User: How does an antibody grip a patch made mostly of loops, where greasy side chains that favor burial lie beside charged ones that favor water?

Reply: It has to cover the former without stranding the latter. That is the problem posed by this site on small ubiquitin-related modifier 2-like, from Salvia hispanica. All structures and outcomes here are computed predictions, and none is measured.

User: These are the sequences.

Target: MADAKIEISFKNQAGEQMYVRVKVSTEIKRLLKSYCIQKHLEYGTVDFYLEGIRVPRIGTIGQAGLKDDDIIDVVAPVFGGGPSNPSC

Starting antibody Fv: VH: EVQLVESGGGLIQPGGSLRLSCAASGFRISGYDISWVRQAPGKGLEWVSVIYPDGSTYYADSVKGRFTISRDNSKNTLYLQMSSLRAEDTAVYYCAREVLAALLYWGQGTMVTVSS VL: DIQMTQSPFTLSASVGDRVTITCRASQSISHFLNWYQQKPGKAPKLLIYAGSLRPSGVPSRFSGSESGTDFTLTISSLQPEDFATYYCQQNYSTPLTFGQGTKVEIK

Here is the predicted structure of the unmutated complex.
């Protein structure tokens, strides 16, 4: 099967977007873990939503039904007593 | 805000034709899997047709050759062209948009009655 | 075509009861099974997707599970607003098929 690619983004609570171009054959768990590693987040503590529903963590990006230009909302815990920001 | 609004239902004689519309707002219709689902009075849900972002279309056997799903991306509107209508096509027709392989957003439905 | 056999067709229950509805696929559909709730005169509402996941706003008393081709919707403690009709639906392949529905009624 040809490895079609799509571009999606992750949008955190502060409104920052990180764009990723991925093959539809990529395992979605690998994509989500990669985001967490890059953002210094613990994978098990982060939730990922698309249009208010939780992104499944099994299967490939194509099997999960992710589409080109989808924006995945990232909900992560706030650690420590750092200064307030708009994402809180 | 994602909304879907069906229109174009009404009373039609058997053998007649009718076009249903589904006006979408809050998203571009061309980017998503959108289905027509119908429900005869007092009966269950029946999937009718789907259109995919790449333009491919699929139909239930009960409507193949009689119904055509289409869209007009400039009007952000989905259509169901129905022809050779039969009494068993009497139903409320919903359009519904998929998110993550599930029909998350539904319109209110439009009623089609096929009766002499 | 994939047939979805839903049971029971009608279920009488009291508030507080544990309710179980079963849906069987005629072949393997992996996790591509959704559950919808429908009240009279209303459009269906997504209740469970991917076999077991809940959308935002769906109460935790609703759960989905699977074993092979058998899928189960459970309502752990039935509430007055849960009297409705429930449908399973496979989204593994077209034609996308619904079960026949289960009407949950007040006993």
């Amino acid at each position: 099967m040809a490895d079609a690619k799509i571009e999606i983004s992750f949008k955190n609570q502060a409104g920052e977007q990180m764009y990723v171009r991925v093959k539809v054959s990529t395992e979605i768990k690998r994509l989500l873990k990669s985001y967490c590693i890059q953002k210094h987040l613990e994978y098990g503590t982060v939730d990922f939503y698309l249009e208010g529903i939780r992104v499944p963590r099994i299967g490939t990006i194509g099997q999960a039904g992710l589409k080109d230009d989808d924006i995945i909302d990232v909900v992560a815990p706030v650690f420590g007593g750092g200064p307030s920001n708009p994402s809180c | 805000e994602v909304q879907l609004v069906e229109s174009g239902g009404g009373l039609i004689q058997p053998g007649g034709s009718l076009r249903l519309s589904c006006a979408a707002s809050g998203f571009r219709i061309s980017g998503y899997d959108i289905s027509w689902v119908r429900q005869a009075p007092g009966k269950g849900l029946e999937w009718v047709s789907v259109i995919y972002p790449d333009g491919s279309t699929y139909y239930a056997d009960s409507v193949k050759g009689r119904f055509t799903i289409s869209r007009d991306n400039s009007k952000n509107t989905l259509y169901l062209q129905m022809s050779s209508l039969r009494a068993e096509d009497t139903a409320v027709y919903y359009c519904a948009r998929e998110v993550l392989a599930a029909l998350l957003y539904w319109g209110q439905g439009t009623m089609v009655t096929v009766s002499s | 075509d994939i047939q979805m056999t839903q049971s029971p067709f009608t279920l009488s229950a009291s508030v507080g009861d544990r309710v179980t509805i079963t849906c069987r696929a005629s072949q393997s559909i992996s996790h591509f099974l959704n559950w919808y709730q429908q009240k009279p005169g209303k459009a269906p509402k997504l209740l469970i997707y991917a076999g077991s996941l809940r959308p935002s706003g769906v109460p935790s008393r609703f759960s989905g599970s699977e074993s092979g081709t058998d899928f189960t919707l459970t309502i752990s403690s039935l509430q007055p607003e849960d009297f409705a009709t429930y449908y399973c639906q496979q989204n593994y392949s077209t034609p996308l098929t619904f079960g026949q529905g289960t009407k949950v009624e007040i006993k």

H: and L: mark the heavy and light chains, target residues have no prefix, and numbering is sequential along each chain. The best design so far is the reference.

In CDR-H3, H:Arg97 forms a salt bridge with Glu51, and H:Val99 rests against Leu50, Glu51 and Ile53. What do H:R97F and H:V99M do?

Reply: The design ranks worse than the start and has no reliable pose. Phenylalanine cannot pair with a carboxylate, which may matter, but the two mutations cannot be separated.

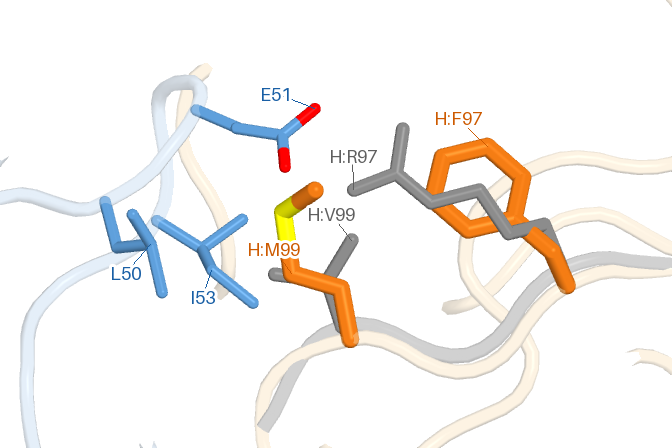
H:R97F and H:V99M overlaid on the reference pose near Leu50, Glu51 and Ile53, with old side chains gray, new ones orange and target residues blue. Dashes in these pictures mark polar contacts in a single prediction; a bond that most other predictions lack is treated as absent in the text.

User: What about H:R97N, at the same salt bridge, with L:F32Y, where the CDR-L1 phenylalanine lies against Gln63?

Reply: This pair underperforms in silico, and its placement is uncertain. Asparagine lacks arginine's reach and charge, though the added tyrosine hydroxyl could also contribute.

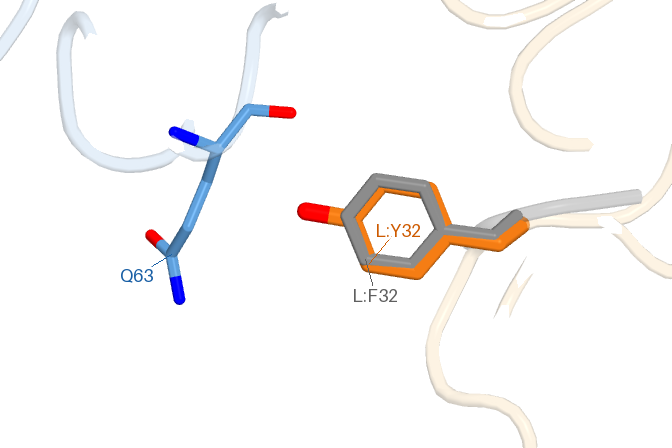
L:F32Y overlaid on the reference pose beside Gln63.

User: H:Asp33 in CDR-H1 pairs with Lys67. Framework L:Tyr49 covers Ile53 and hydrogen bonds to the Arg54 backbone. How do H:D33S and L:Y49F fare?

Reply: They are expected to hurt. No dependable pose emerges, so it is unclear whether losing the charge, the hydroxyl or both is responsible.

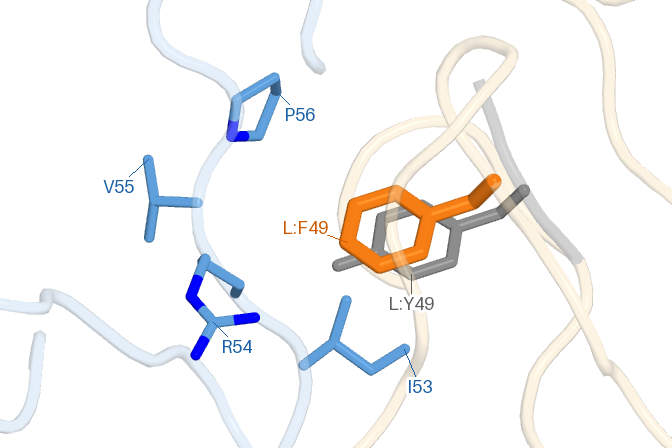
L:Y49F with Ile53, Arg54, Val55 and Pro56.

User: And H:R28T with L:P55L? H:Arg28 in CDR-H1 has no stable target contact, while L:Pro55 in CDR-L2 touches Ile53.

Reply: The design ranks worse, without a trustworthy pose. Replacing proline might loosen the loop beside Ile53, but neither mutation is isolated.

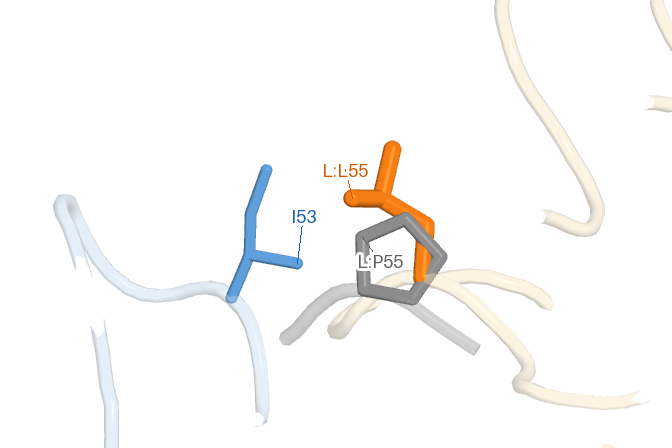
L:P55L beside Ile53.

User: Neither H:Ile29 in CDR-H1 nor H:Pro53 in CDR-H2 steadily touches the target. What comes of H:I29V and H:P53A?

Reply: Together they outperform the start in silico and become the reference. H:Val29 still makes no lasting contact and H:Ala53 only grazes Lys67, so the contacts do not explain the gain.

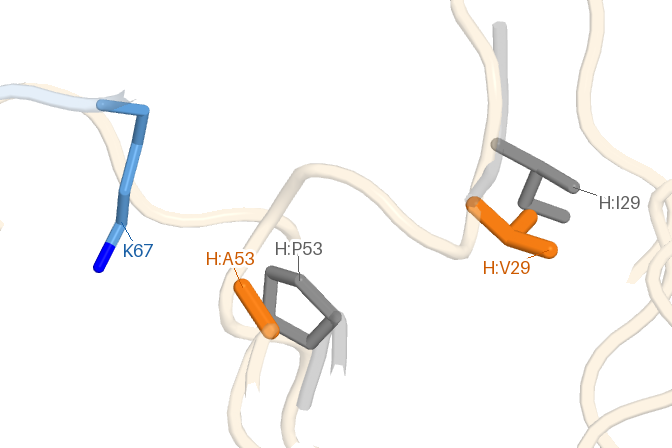
H:P53A and H:I29V, shown with Lys67.

User: L:His31 in CDR-L1 leans on Ile58. What does L:H31G do?

Reply: It is expected to help, and is carried forward. The glycine hardly reaches Ile58, but neighboring L:Phe32 now packs there, while L:Ser56 loses its backbone-to-backbone hydrogen bond with Gly52. Removing the histidine may let the more hydrophobic ring settle onto the isoleucine.

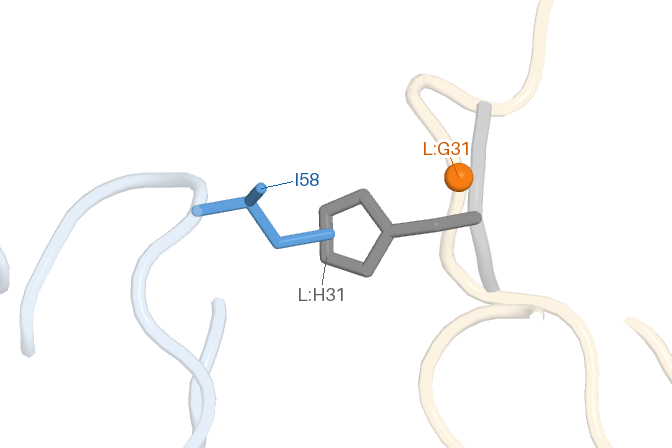
L:H31G beside Ile58.

User: H:Leu100 in CDR-H3 nestles among Leu50, Ile53, Val55, Pro56 and Leu66, and L:Phe32 now touches Ile58 and Gln63. What about H:L100M with L:F32H?

Reply: The design ranks far worse and cannot be placed with confidence. Methionine is more flexible than leucine and histidine more polar than phenylalanine, so either could disturb the hydrophobic packing.

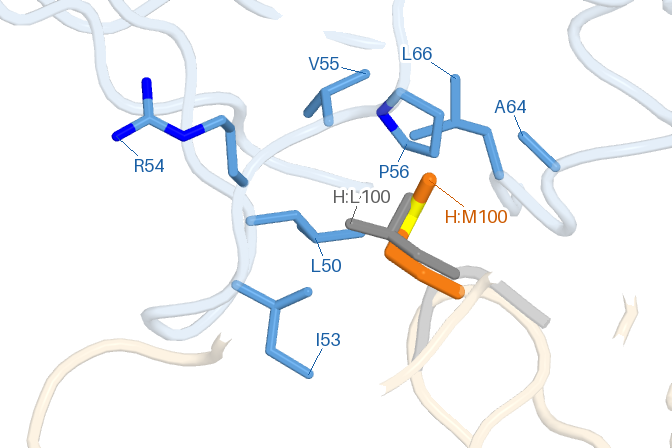
H:L100M among Leu50, Ile53, Val55, Pro56 and Leu66.

User: What if H:R97Y alone replaces the arginine paired with Glu51?

Reply: It underperforms badly in silico, with no reliable pose. This time the loss belongs to one position. Tyrosine can donate a hydrogen bond, but that apparently cannot replace a positive charge on a long, flexible arm.

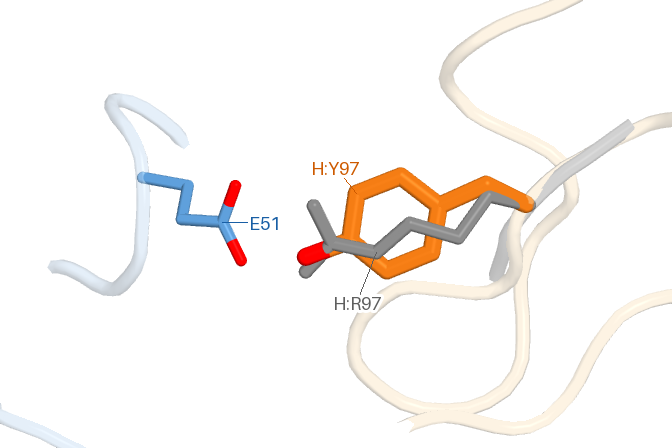
H:R97Y overlaid on the reference pose near Glu51.

User: How about H:D33H with L:N91S? H:Asp33 has its salt bridge to Lys67, and L:Asn91 in CDR-L3 has no steady target contact.

Reply: This design ranks far better and becomes the reference. H:His33 packs against Lys67, the H:Gly31 backbone hydrogen bonds to that lysine, and L:Phe32 extends to Ala64. Besides the salt bridge, the design gives up the H:Val99 contact with Leu50 and the hydrogen bonds from H:Tyr105 to Glu51 and L:Ser56 to Gly52. The antibody seems to settle slightly differently. L:Ser91 makes no steady contact but could act indirectly, so the credit goes to the pair.

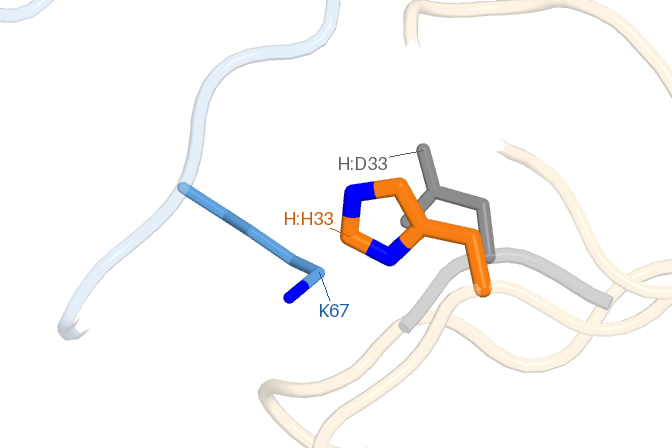
H:D33H beside Lys67.

User: With H:His33 lying against Lys67, what does H:H33E do?

Reply: It is expected to hurt. The glutamate keeps the packing and forms a salt bridge with Lys67, but the hydrogen bond from the H:Gly31 backbone disappears. Perhaps the ion pair draws the lysine away from that backbone and repays too little of the cost of shedding water.

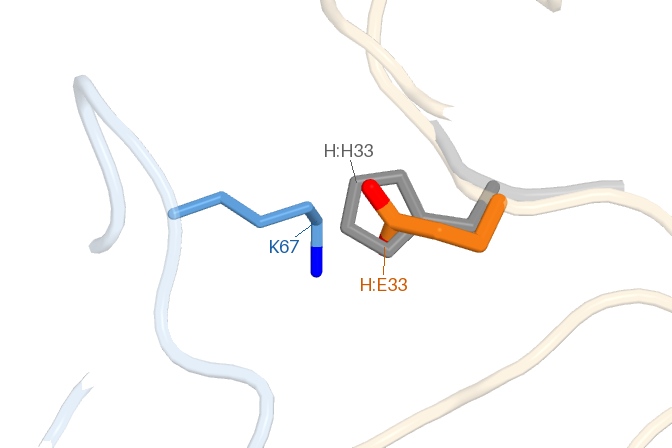
H:H33E beside Lys67.

User: Next door, H:Tyr32 also packs on Lys67. And H:Y32E?

Reply: It ranks about the same, so the reference stays. H:Glu32 packs on Lys67 and forms a salt bridge with it, H:Ala53 packs there too, and H:His33 gains contact with Gly65, including a hydrogen bond to its backbone. However, the new carboxylate sits near the like-charged Glu51, and the H:Gly31 hydrogen bond is lost. Gains and losses plausibly cancel.

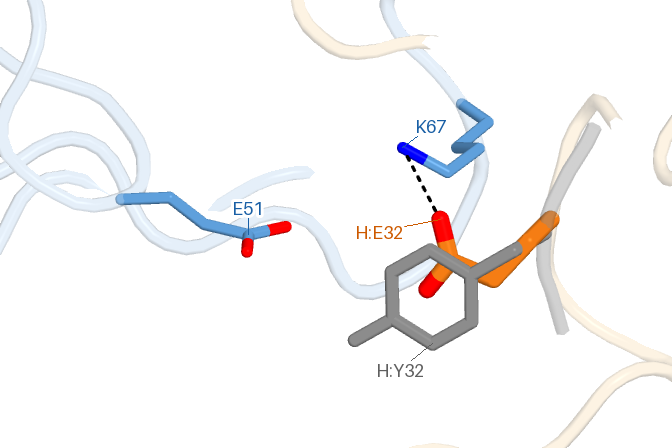
H:Y32E with Glu51 and Lys67.

User: H:Arg97 still pairs with Glu51, and L:Phe32 spans Ile58, Gly59, Gln63 and Ala64. What happens with H:R97P and L:F32W?

Reply: The design falls to a far worse rank. The tryptophan keeps those contacts, reaches Pro56 and hydrogen bonds to Gln63, and H:Tyr32 gains a hydrogen bond to Glu51. But the proline has no stable target contact, H:His33 leaves Lys67, and H:Leu100 leaves Leu66. The missing salt bridge is a likely cause, although tryptophan's own effect is unknown.

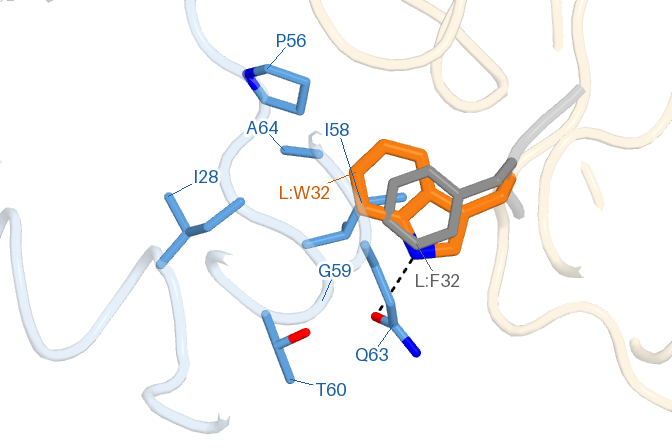
L:F32W with Pro56, Ile58, Gly59, Gln63 and Ala64.

User: And H:R97F by itself, in place of that partner for Glu51?

Reply: It is expected to hurt greatly. The phenylalanine finds no steady contact, and H:Tyr32 again hydrogen bonds to Glu51. Every design replacing this arginine ranks worse, which suggests that a neutral donor is a poor substitute for its charge.

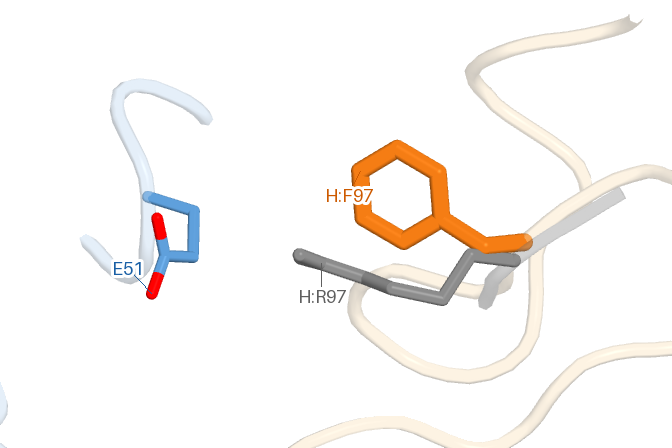
H:R97F near Glu51.

User: H:Ala101 in CDR-H3 just brushes Gln63, Ala64 and Gly65, while L:Phe32 covers Ile58, Gly59, Gln63 and Ala64. What about H:A101G with L:F32Y?

Reply: The pair underperforms by a wide margin in silico. The glycine skims only Ala64 and Gly65. The tyrosine stays on Gln63 and Ala64 and hydrogen bonds to the Ile58 backbone, but no longer packs on Ile58 or Gly59. Lost hydrophobic contact, a floppier CDR-H3 or both could be responsible.

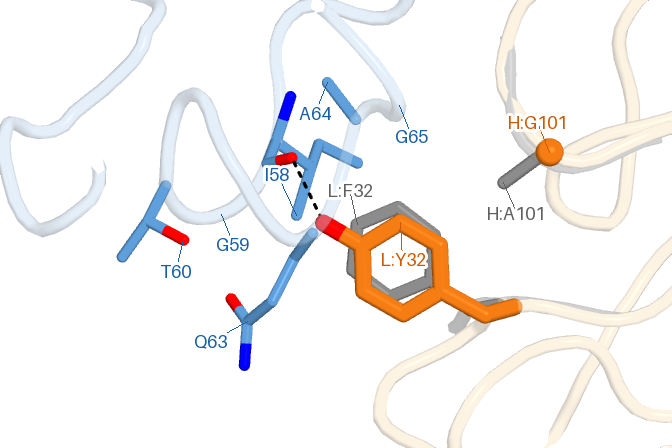
L:F32Y and H:A101G with Ile58, Gly59, Gln63, Ala64 and Gly65.

User: H:Leu100 sits in its hydrophobic cluster, and L:Tyr49 lies on Ile53, Arg54 and Pro56, hydrogen bonding to the Arg54 backbone. How do H:L100K and L:Y49N fare?

Reply: They rank far worse, and no convincing pose is found. Lysine would bring a charge among nonpolar side chains, and asparagine lacks tyrosine's broad ring. Either could account for the drop.

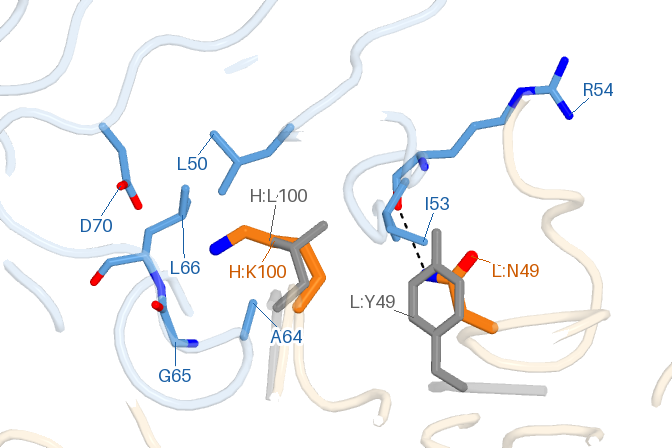
H:L100K and L:Y49N with Leu50, Ile53, Arg54 and Leu66.

User: Which design is best overall?

Reply: The one carrying H:I29V, H:P53A, L:H31G, H:D33H and L:N91S. It ranks far better than the start, and its interface is predicted with confidence.

Its sequence is: VH: EVQLVESGGGLIQPGGSLRLSCAASGFRVSGYHISWVRQAPGKGLEWVSVIYADGSTYYADSVKGRFTISRDNSKNTLYLQMSSLRAEDTAVYYCAREVLAALLYWGQGTMVTVSS VL: DIQMTQSPFTLSASVGDRVTITCRASQSISGFLNWYQQKPGKAPKLLIYAGSLRPSGVPSRFSGSESGTDFTLTISSLQPEDFATYYCQQSYSTPLTFGQGTKVEIK

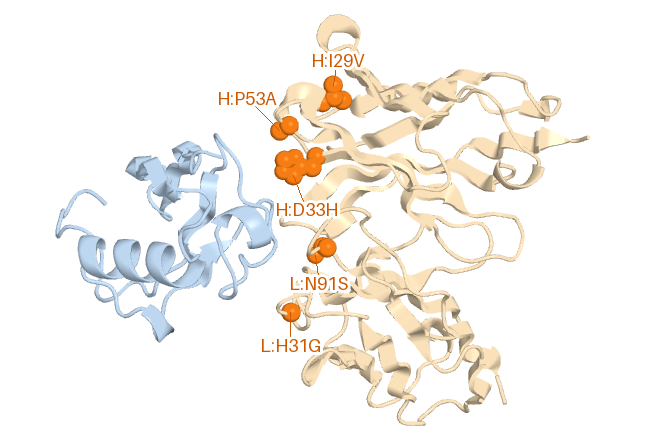
The whole final complex, with the target pale blue, the antibody pale orange and side chains that differ from the start as orange spheres.

User: So what does this target want from a binder?

Reply: The predictions favor a hydrophobic center with different treatment for the charges at its edges. The clearest preference is arginine at H:97, paired with Glu51.

In the center, H:Leu100 sits among Leu50, Ile53, Val55, Pro56 and Leu66. H:Val99, H:Leu104 and L:Pro55 help cover Ile53, while L:Ala50 and L:Leu53 meet Pro56. L:Tyr49 supplies both a ring for packing and a hydrogen bond to the Arg54 backbone, and L:Phe32 covers Ile58 through to Ala64, with glycine favored over histidine beside it at L:31. Keeping H:Leu100, L:Tyr49 and L:Phe32 looks prudent, though they are only ever changed in paired mutations.

At Lys67, the best model has H:Tyr32 and H:His33 packing against the lysine and a hydrogen bond from the H:Gly31 backbone. Glutamate brings no net gain at H:32 and is expected to hurt at H:33. The predictions therefore argue against adding an acid merely because a lysine is near, against neutral replacements for H:Arg97 and, more tentatively, against polar or charged side chains in the hydrophobic center.